Researcher: The target is an IrrE N-terminal-like domain-containing protein from Bacillales.

Target sequence: MKKESLDLVVRELLERSGSLAKIKLENHFPGNRIAGGKYSMGTHTITLYMEEIMKQCQQLFSSADRFLDYFTVVFAHELGHAEDTELEELANYLDSCITEQERCLTALKIEENAWAFAEKLLPDMDKAFMQKIIYHSLKPYREQLQVEPA

Starting minibinder: MRRRTLDLEVLDGNGLMGTRYNVEVEEDPERDAYRVEFDDDVDDGPTGEMQAMLTLRNIAREVAKELGIRARVRVRRLGKDLFEAEIRPIR

Structure prediction before any mutation:
């Protein structure tokens, strides 16, 4: 994948979203989880992890052919966090939650907000491609909520 | 303590079925338990802690399956970016 293609996606989505977030492209997530991106609230910074994005794309689609599209979807999701006007309130509530169910519900809402933003930001993205990513991203929260009834 | 590495397919915190993790499992015979440690950069990310805990819980379930045991799993945060799953056989 050419660096010029990544830089073009970054510039285009920053302009389209109106975001002032700082963007870091790093090779590896500093942890054991396979995380493609992170939004840091305190520094208003999005970090994208290229090796993890590649691993996720290969595992979910059995190929790296769609790497640039996958990167674009991950970045749009993180922009969704960066531009979410409810995020600070939801994060504060998450820290104040008493039960694991309330914590999981709040985290799910934060992620759903980000995906809703990403869908609006990427109207021309292959819908089946994007819905598969979204489905899998939200599945752990939804499964956890089915085990612990309200 | 005895350590081994497992190559596992896991439903991780990103929700990807069949995501492969290379997992180091520590056997603690004194406590009749297995442990998996998990480092994650959760700093001030809005959902990072929940993602890390959900991922580690699923990893621990797959470890139990690979070991051929029924187990109770407990996940906890040990420090800023450090998590542990304790896997106790149900006997």
């Amino acid at each position: 994948m050419k660096k010029e293609s990544l830089d073009l996606v970054v510039r285009e989505l920053l302009e389209r979203s109106g975001s002032l977030a700082k963007i870091k492209l790093e090779n590896h997530f500093p942890g054991n989880r396979i995380a493609g991106g992170k939004y840091s609230m305190g520094t208003h910074t999005i970090t994208l992890y290229m090796e993890e994005i590649m691993k996720q794309c290969q595992q979910l689609f059995s190929s790296a052919d769609r790497f640039l599209d996958y990167f674009t979807v991950v970045f749009a999701h993180e922009l969704g966090h960066a531009e979410d006007t409810e995020l600070e309130e939801l994060a504060n509530y998450l820290d104040s939650c008493i039960t694991e169910q309330e914590r999981c519900l709040t985290a799910l809402k934060i992620e759903e907000n980000a995906w809703a933003f990403a869908e609006k930001l990427l109207p021309d993205m292959d819908k089946a491609f994007m819905q598969k990513i979204i489905y899998h991203s939200l599945k752990p929260y939804r499964e956890q909520l089915q085990v612990e009834p309200a | 303590m005895r350590r081994r590495t497992l190559d596992l397919e896991v439903l991780d915190g990103n929700g990807l079925m069949g995501t492969r993790y290379n997992v180091e499992v520590e056997e603690d015979p004194e406590r009749d338990a297995y442990r998996v440690e998990f480092d994650d950069d959760v700093d001030d990310g809005p959902t990072g802690e929940m993602q890390a805990m959900l991922t580690l819980r699923n990893i621990a379930r797959e470890v139990a399956k690979e070991l051929g045991i029924r187990a109770r799993v407990r996940v906890r945060r040990l420090g800023k970016d450090l998590f542990e799953a304790e896997i106790r056989p149900i006997r």

Modeller: All structures and binding effects here are computed, and none is measured.

Researcher: The first trial is Arg20Gly/Phe38Leu. Binder Arg20 grazes target Ile34 and Gln59, while Phe38 rests against target Asn32 and Arg33. What happens?

Modeller: The pair is predicted to be harmless but no help, so the parent stays. Gly20 has no lasting contact, and Leu38 reaches only Asn32. The lost contacts seem to matter little.

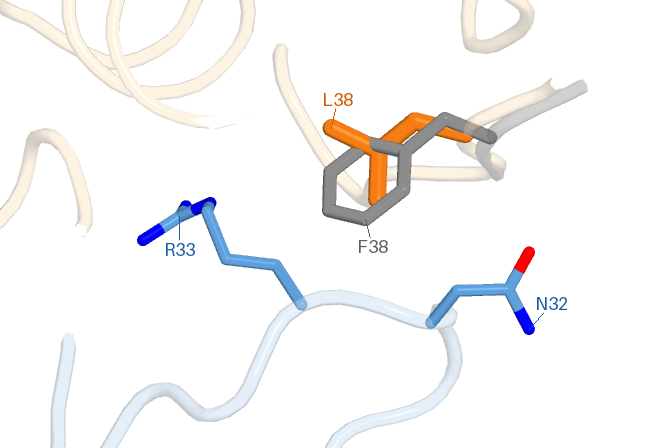
Phe38Leu beside target Asn32 and Arg33, with the old side chain gray, the new one orange and target residues blue. Each close-up shows one of several predicted models, with close polar atoms joined by dashes; only those that persist from model to model count as bonds in the text.

Researcher: What about Leu11Ser/Asp44Ala? Binder Leu11 lies against target Lys139. Asp44 touches target Ser40 and hydrogen-bonds to the backbone of Met41 and Gly42.

Modeller: Predicted affinity holds level, and neither change is kept. Ser11 leaves the target and Ala44 meets target Phe29, suggesting that neither original side chain is essential.

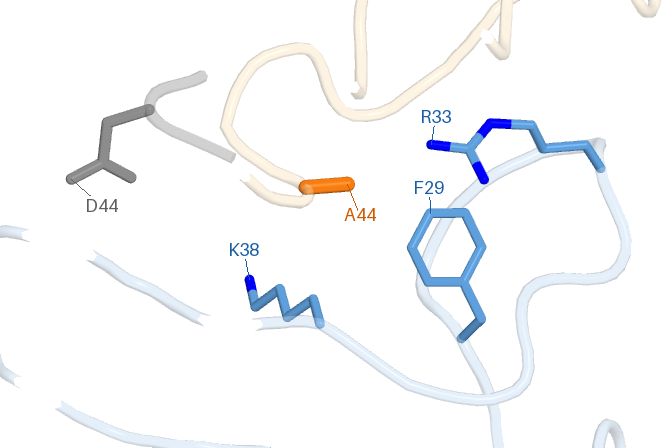
Asp44Ala with target Phe29, Arg33 and Lys38.

Researcher: Binder Thr47 sits against target Ala107, Ile110 and Glu111, hydrogen-bonding to the last. How does Thr47Tyr fare?

Modeller: It is predicted to be harmful, so threonine stays. Tyr47 hydrogen-bonds to target His81 and touches Leu87 and Ile110, giving up Ala107 and Glu111. The ring probably cannot fit where the small hydroxyl-bearing side chain does.

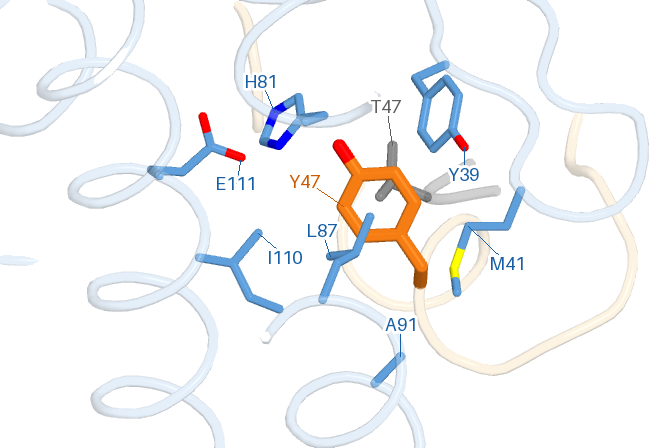
Thr47Tyr among target residues including His81, Leu87, Ile110 and Glu111.

Researcher: And Asp44Ser alone, at the binder position that touches target Ser40, Met41 and Gly42?

Modeller: That scores alongside the parent, which stays. Ser44 only brushes target Arg33 and Lys38, while binder Asp43 gains a backbone hydrogen bond to Lys38. This loop appears able to rearrange at little cost.

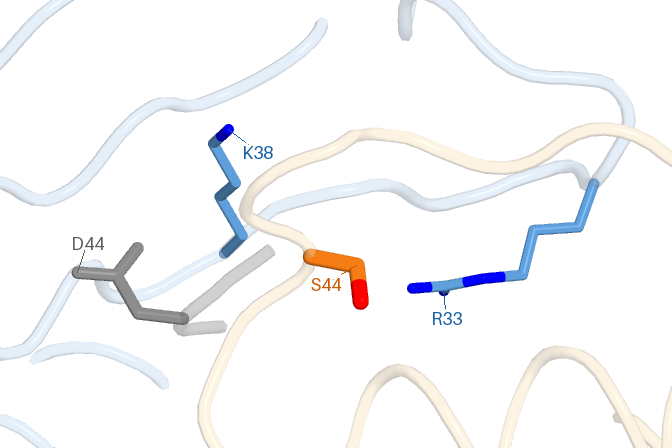
Asp44Ser near target Arg33 and Lys38.

Researcher: Next is Asp41Met/Thr55Lys. Binder Asp41 touches target Phe29 and Pro30 and forms a salt bridge with Lys38. Thr55 leans on target Arg33.

Modeller: The changes are predicted to be tolerated, without benefit, and are dropped. Met41 retains Phe29 and Pro30 but cannot form the salt bridge, and Lys55 skims target Asn32 and Arg33. New hydrogen bonds elsewhere may offset the losses.

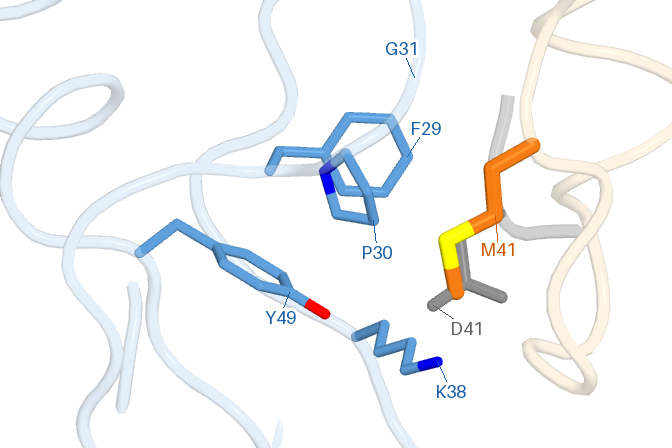
Asp41Met near target Phe29, Pro30 and Lys38.

Researcher: What does Leu11Ile/Met17Tyr do? Binder Leu11 contacts target Lys139, which Met17 only just reaches.

Modeller: Predicted affinity is about unchanged, so the parent stands. Tyr17 settles against target His136 while Ile11 loosens from Lys139, possibly an even trade.

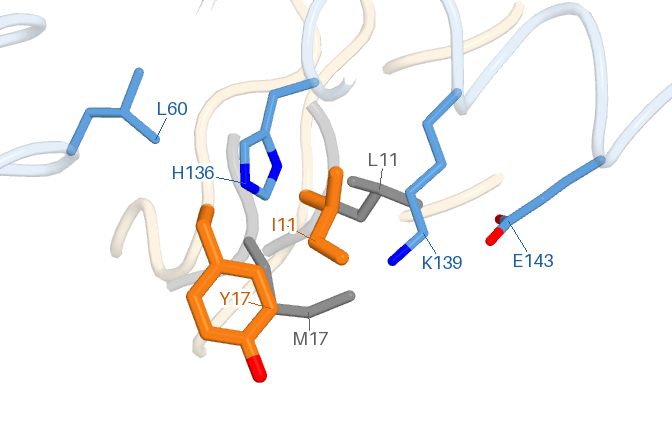
Met17Tyr and Leu11Ile near target His136 and Lys139.

Researcher: Consider Phe38Trp/Met53Lys. Binder Phe38 lies on target Asn32 and Arg33, and Met53, in the helix, has no lasting contact.

Modeller: Predicted affinity rises, and this becomes the parent. Trp38 keeps both partners, and Lys53 comes just within reach of target Glu100. A broader ring or the attraction of opposite charges could help, but the trial does not separate them.

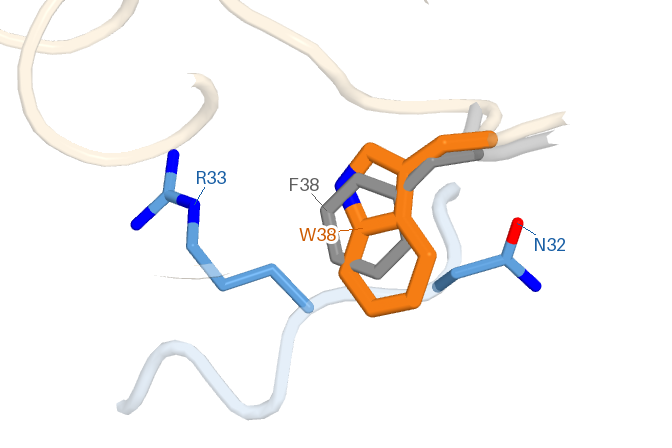
Phe38Trp beside target Asn32 and Arg33.

Researcher: How about Glu37Gln/Asp43Glu? Binder Glu37 grazes target Asn32, and Asp43 hydrogen-bonds through its backbone to target Lys38.

Modeller: The variant scores level with the parent and is set aside. Both contacts persist, as might be expected of conservative changes at a glancing contact and a backbone bond.

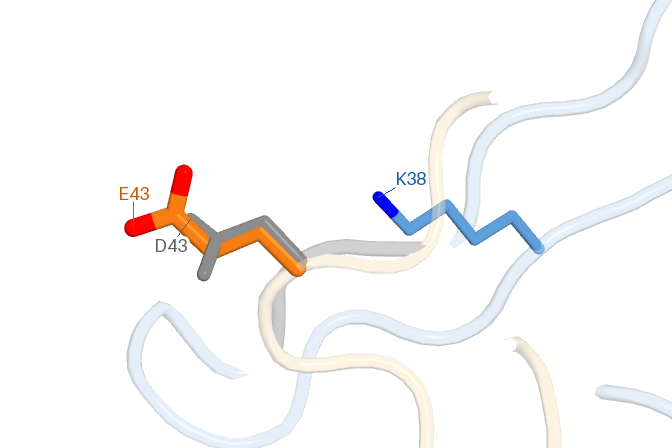
Asp43Glu beside target Lys38.

Researcher: In this parent, binder Met17 nestles against target Leu60 and His136. What comes of Met17Asn?

Modeller: It is predicted to be harmless, with no gain, so the parent stays. Asn17 makes only faint contact with target Gln59 and Leu60, implying that methionine's packing contributes little.

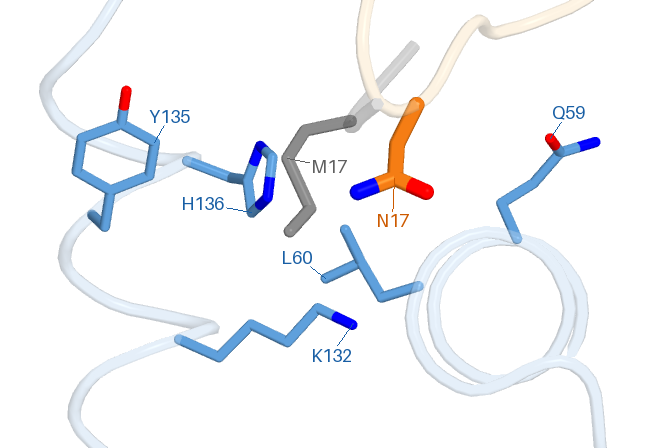
Met17Asn near target Gln59, Leu60 and His136.

Researcher: Then Asn14Phe/Leu54Phe. Binder Asn14 currently has no stable partner, and Leu54 sits against target Pro140, Tyr141 and Gln144.

Modeller: This is a poorer predicted binder and is discarded. Phe14 reaches target Gln56 and Phe54 keeps all three partners, but binder Met50 loses target Arg103, and backbone bonds from binder Asp43 and Asp44 disappear. The added bulk may disturb the fit, though either ring could be responsible.

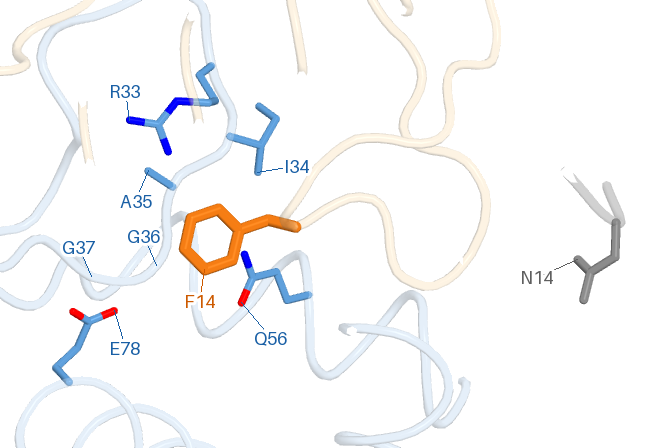
Asn14Phe among target residues including Ile34 and Gln56.

Researcher: What of Met17Thr/Thr47Phe? Binder Met17 touches target Leu60 and His136, while Thr47 contacts target Ala107, Ile110 and Glu111.

Modeller: Together they are predicted to be damaging, and the parent stays. The binder shifts on the target, with Thr17 hydrogen-bonding to target Gln56 and Phe47 meeting His81 and Ile110. Like tyrosine, phenylalanine loses the Glu111 bond, so position 47 is the likelier cause, though it is not isolated here.

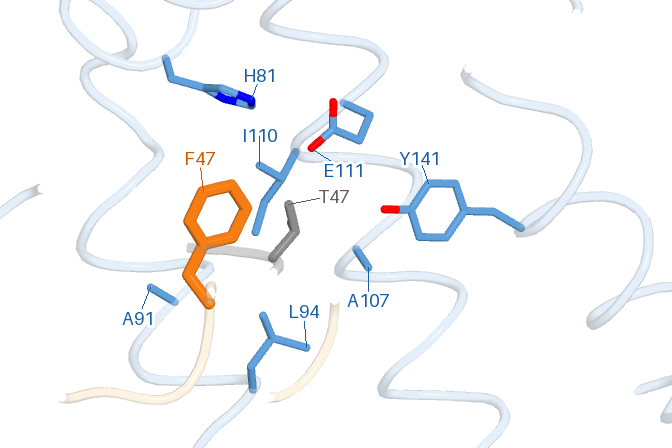
Thr47Phe among target residues including His81, Ala107, Ile110 and Glu111.

Researcher: And Asn14Ile/Val42Thr? Binder Asn14 lacks a steady contact, and Val42 brushes target Lys38.

Modeller: Predicted affinity falls, so neither is kept. Neither new residue holds onto the target, and binder Asp43 loses its backbone bond to Lys38. These small differences do not clearly explain the drop.

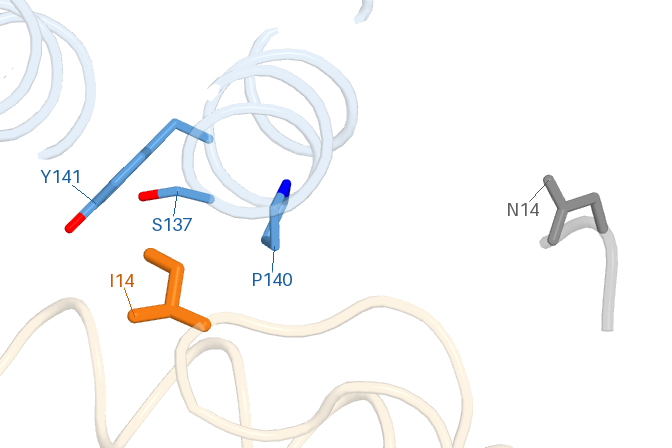
Asn14Ile with target Ser137, Pro140 and Tyr141.

Researcher: Take Met17Gly/Thr19Lys. Binder Met17 rests on target Leu60 and His136, and Thr19 on target Ile34.

Modeller: The pair is predicted to be advantageous and joins the parent. Lys19 keeps Ile34 and hydrogen-bonds to the backbone of target Asn32, while Gly17 skims Ile34 and Gln59. Binder Asp12 now engages target Arg33 and Ile34, although Tyr21 lets go of Ile34. Glycine's flexibility, lysine's reach or both may let this region settle differently.

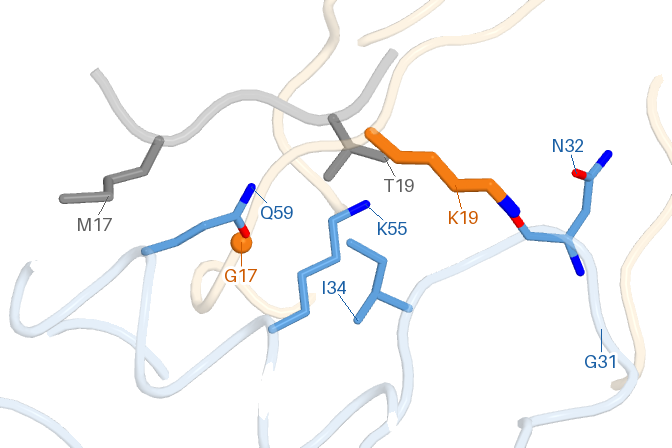
Thr19Lys and Met17Gly near target Asn32, Ile34 and Gln59.

Researcher: Binder Gly18 now hydrogen-bonds through its backbone to target Lys55 and Gln59. What does Gly18Asp do?

Modeller: It scores above the parent and is carried forward. Asp18 keeps the same backbone bonds, so its own contacts do not explain the gain. Elsewhere, binder Trp38 regains target Arg33, and binder Asp44 forms a salt bridge with target Lys38. Aspartate may restrain the backbone or suit the positive charge of Lys55.

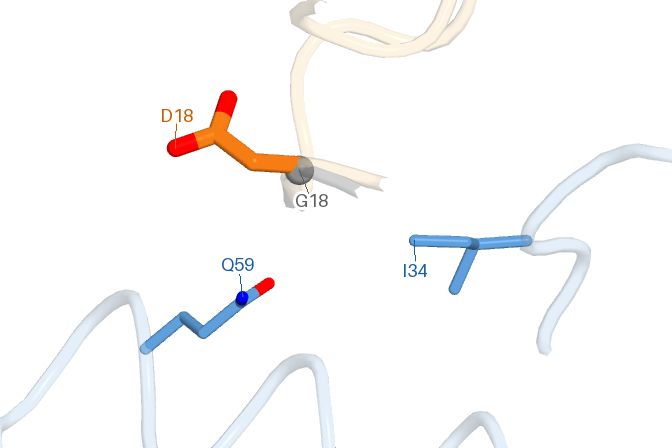
Gly18Asp near target Ile34 and Gln59.

Researcher: What about Asp44Arg/Arg61Ala? Besides that salt bridge, binder Asp44 hydrogen-bonds to target Ser40. Arg61 grazes target Gln144.

Modeller: The changes are predicted to be tolerated but not helpful, so the parent stays. Arg44 hardly reaches Lys38, and Ala61 has no lasting contact. A new salt bridge from binder Asp12 to target Arg33 may compensate.

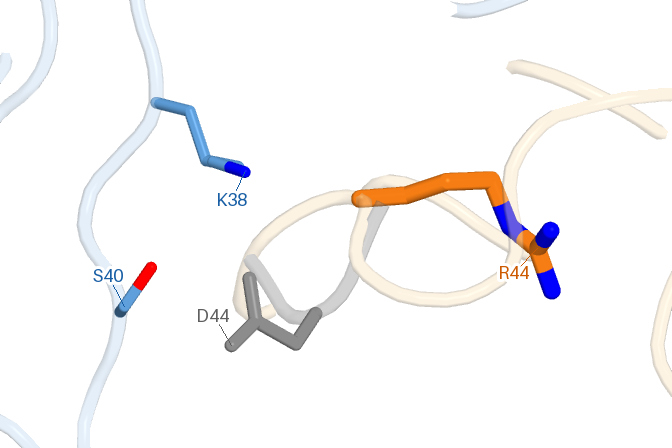
Asp44Arg near target Lys38 and Ser40.

Researcher: Which design is best overall?

Modeller: The one carrying Met17Gly/Gly18Asp/Thr19Lys/Phe38Trp/Met53Lys, a far better predicted binder than the start, with a confidently modelled interface.

Final sequence: MRRRTLDLEVLDGNGLGDKRYNVEVEEDPERDAYRVEWDDDVDDGPTGEMQAKLTLRNIAREVAKELGIRARVRVRRLGKDLFEAEIRPIR

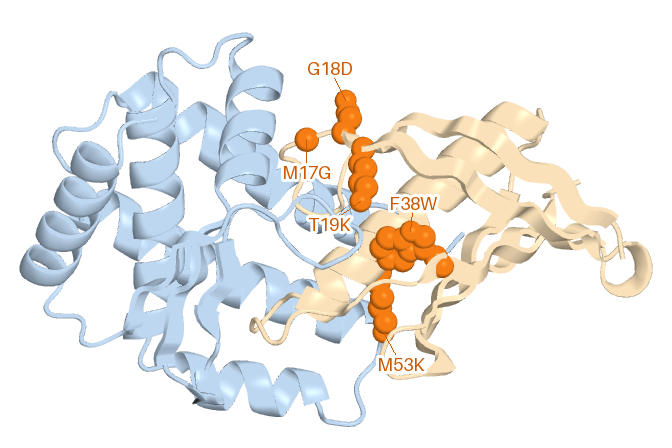
The final complex, with the target pale blue, the binder pale orange and the changed side chains as orange spheres.

Researcher: What does this target want from a binder?

Modeller: The predictions favor a small, hydrogen-bonding threonine at binder position 47, facing target Glu111. Around it, nonpolar Pro46, Met50 and Leu54 cover the target's helices, including Ile110, Ala107 and Tyr141. Lysine at 53 pairs with target Glu100 in the final model.

The target's Asn32 to Ile34 loop is held by binder Trp38 and Tyr21, acidic Asp12, Asp40 and Asp43, and the long side chain of Lys19. Aspartate is favored at 18, following glycine at 17, and is the only improvement traced to a single change. Position 44 accepts varied side chains.

The predictions argue against aromatic rings at 47. They also suggest caution with hydrophobic residues at 14 and phenylalanine at 54, although those appear only in paired changes.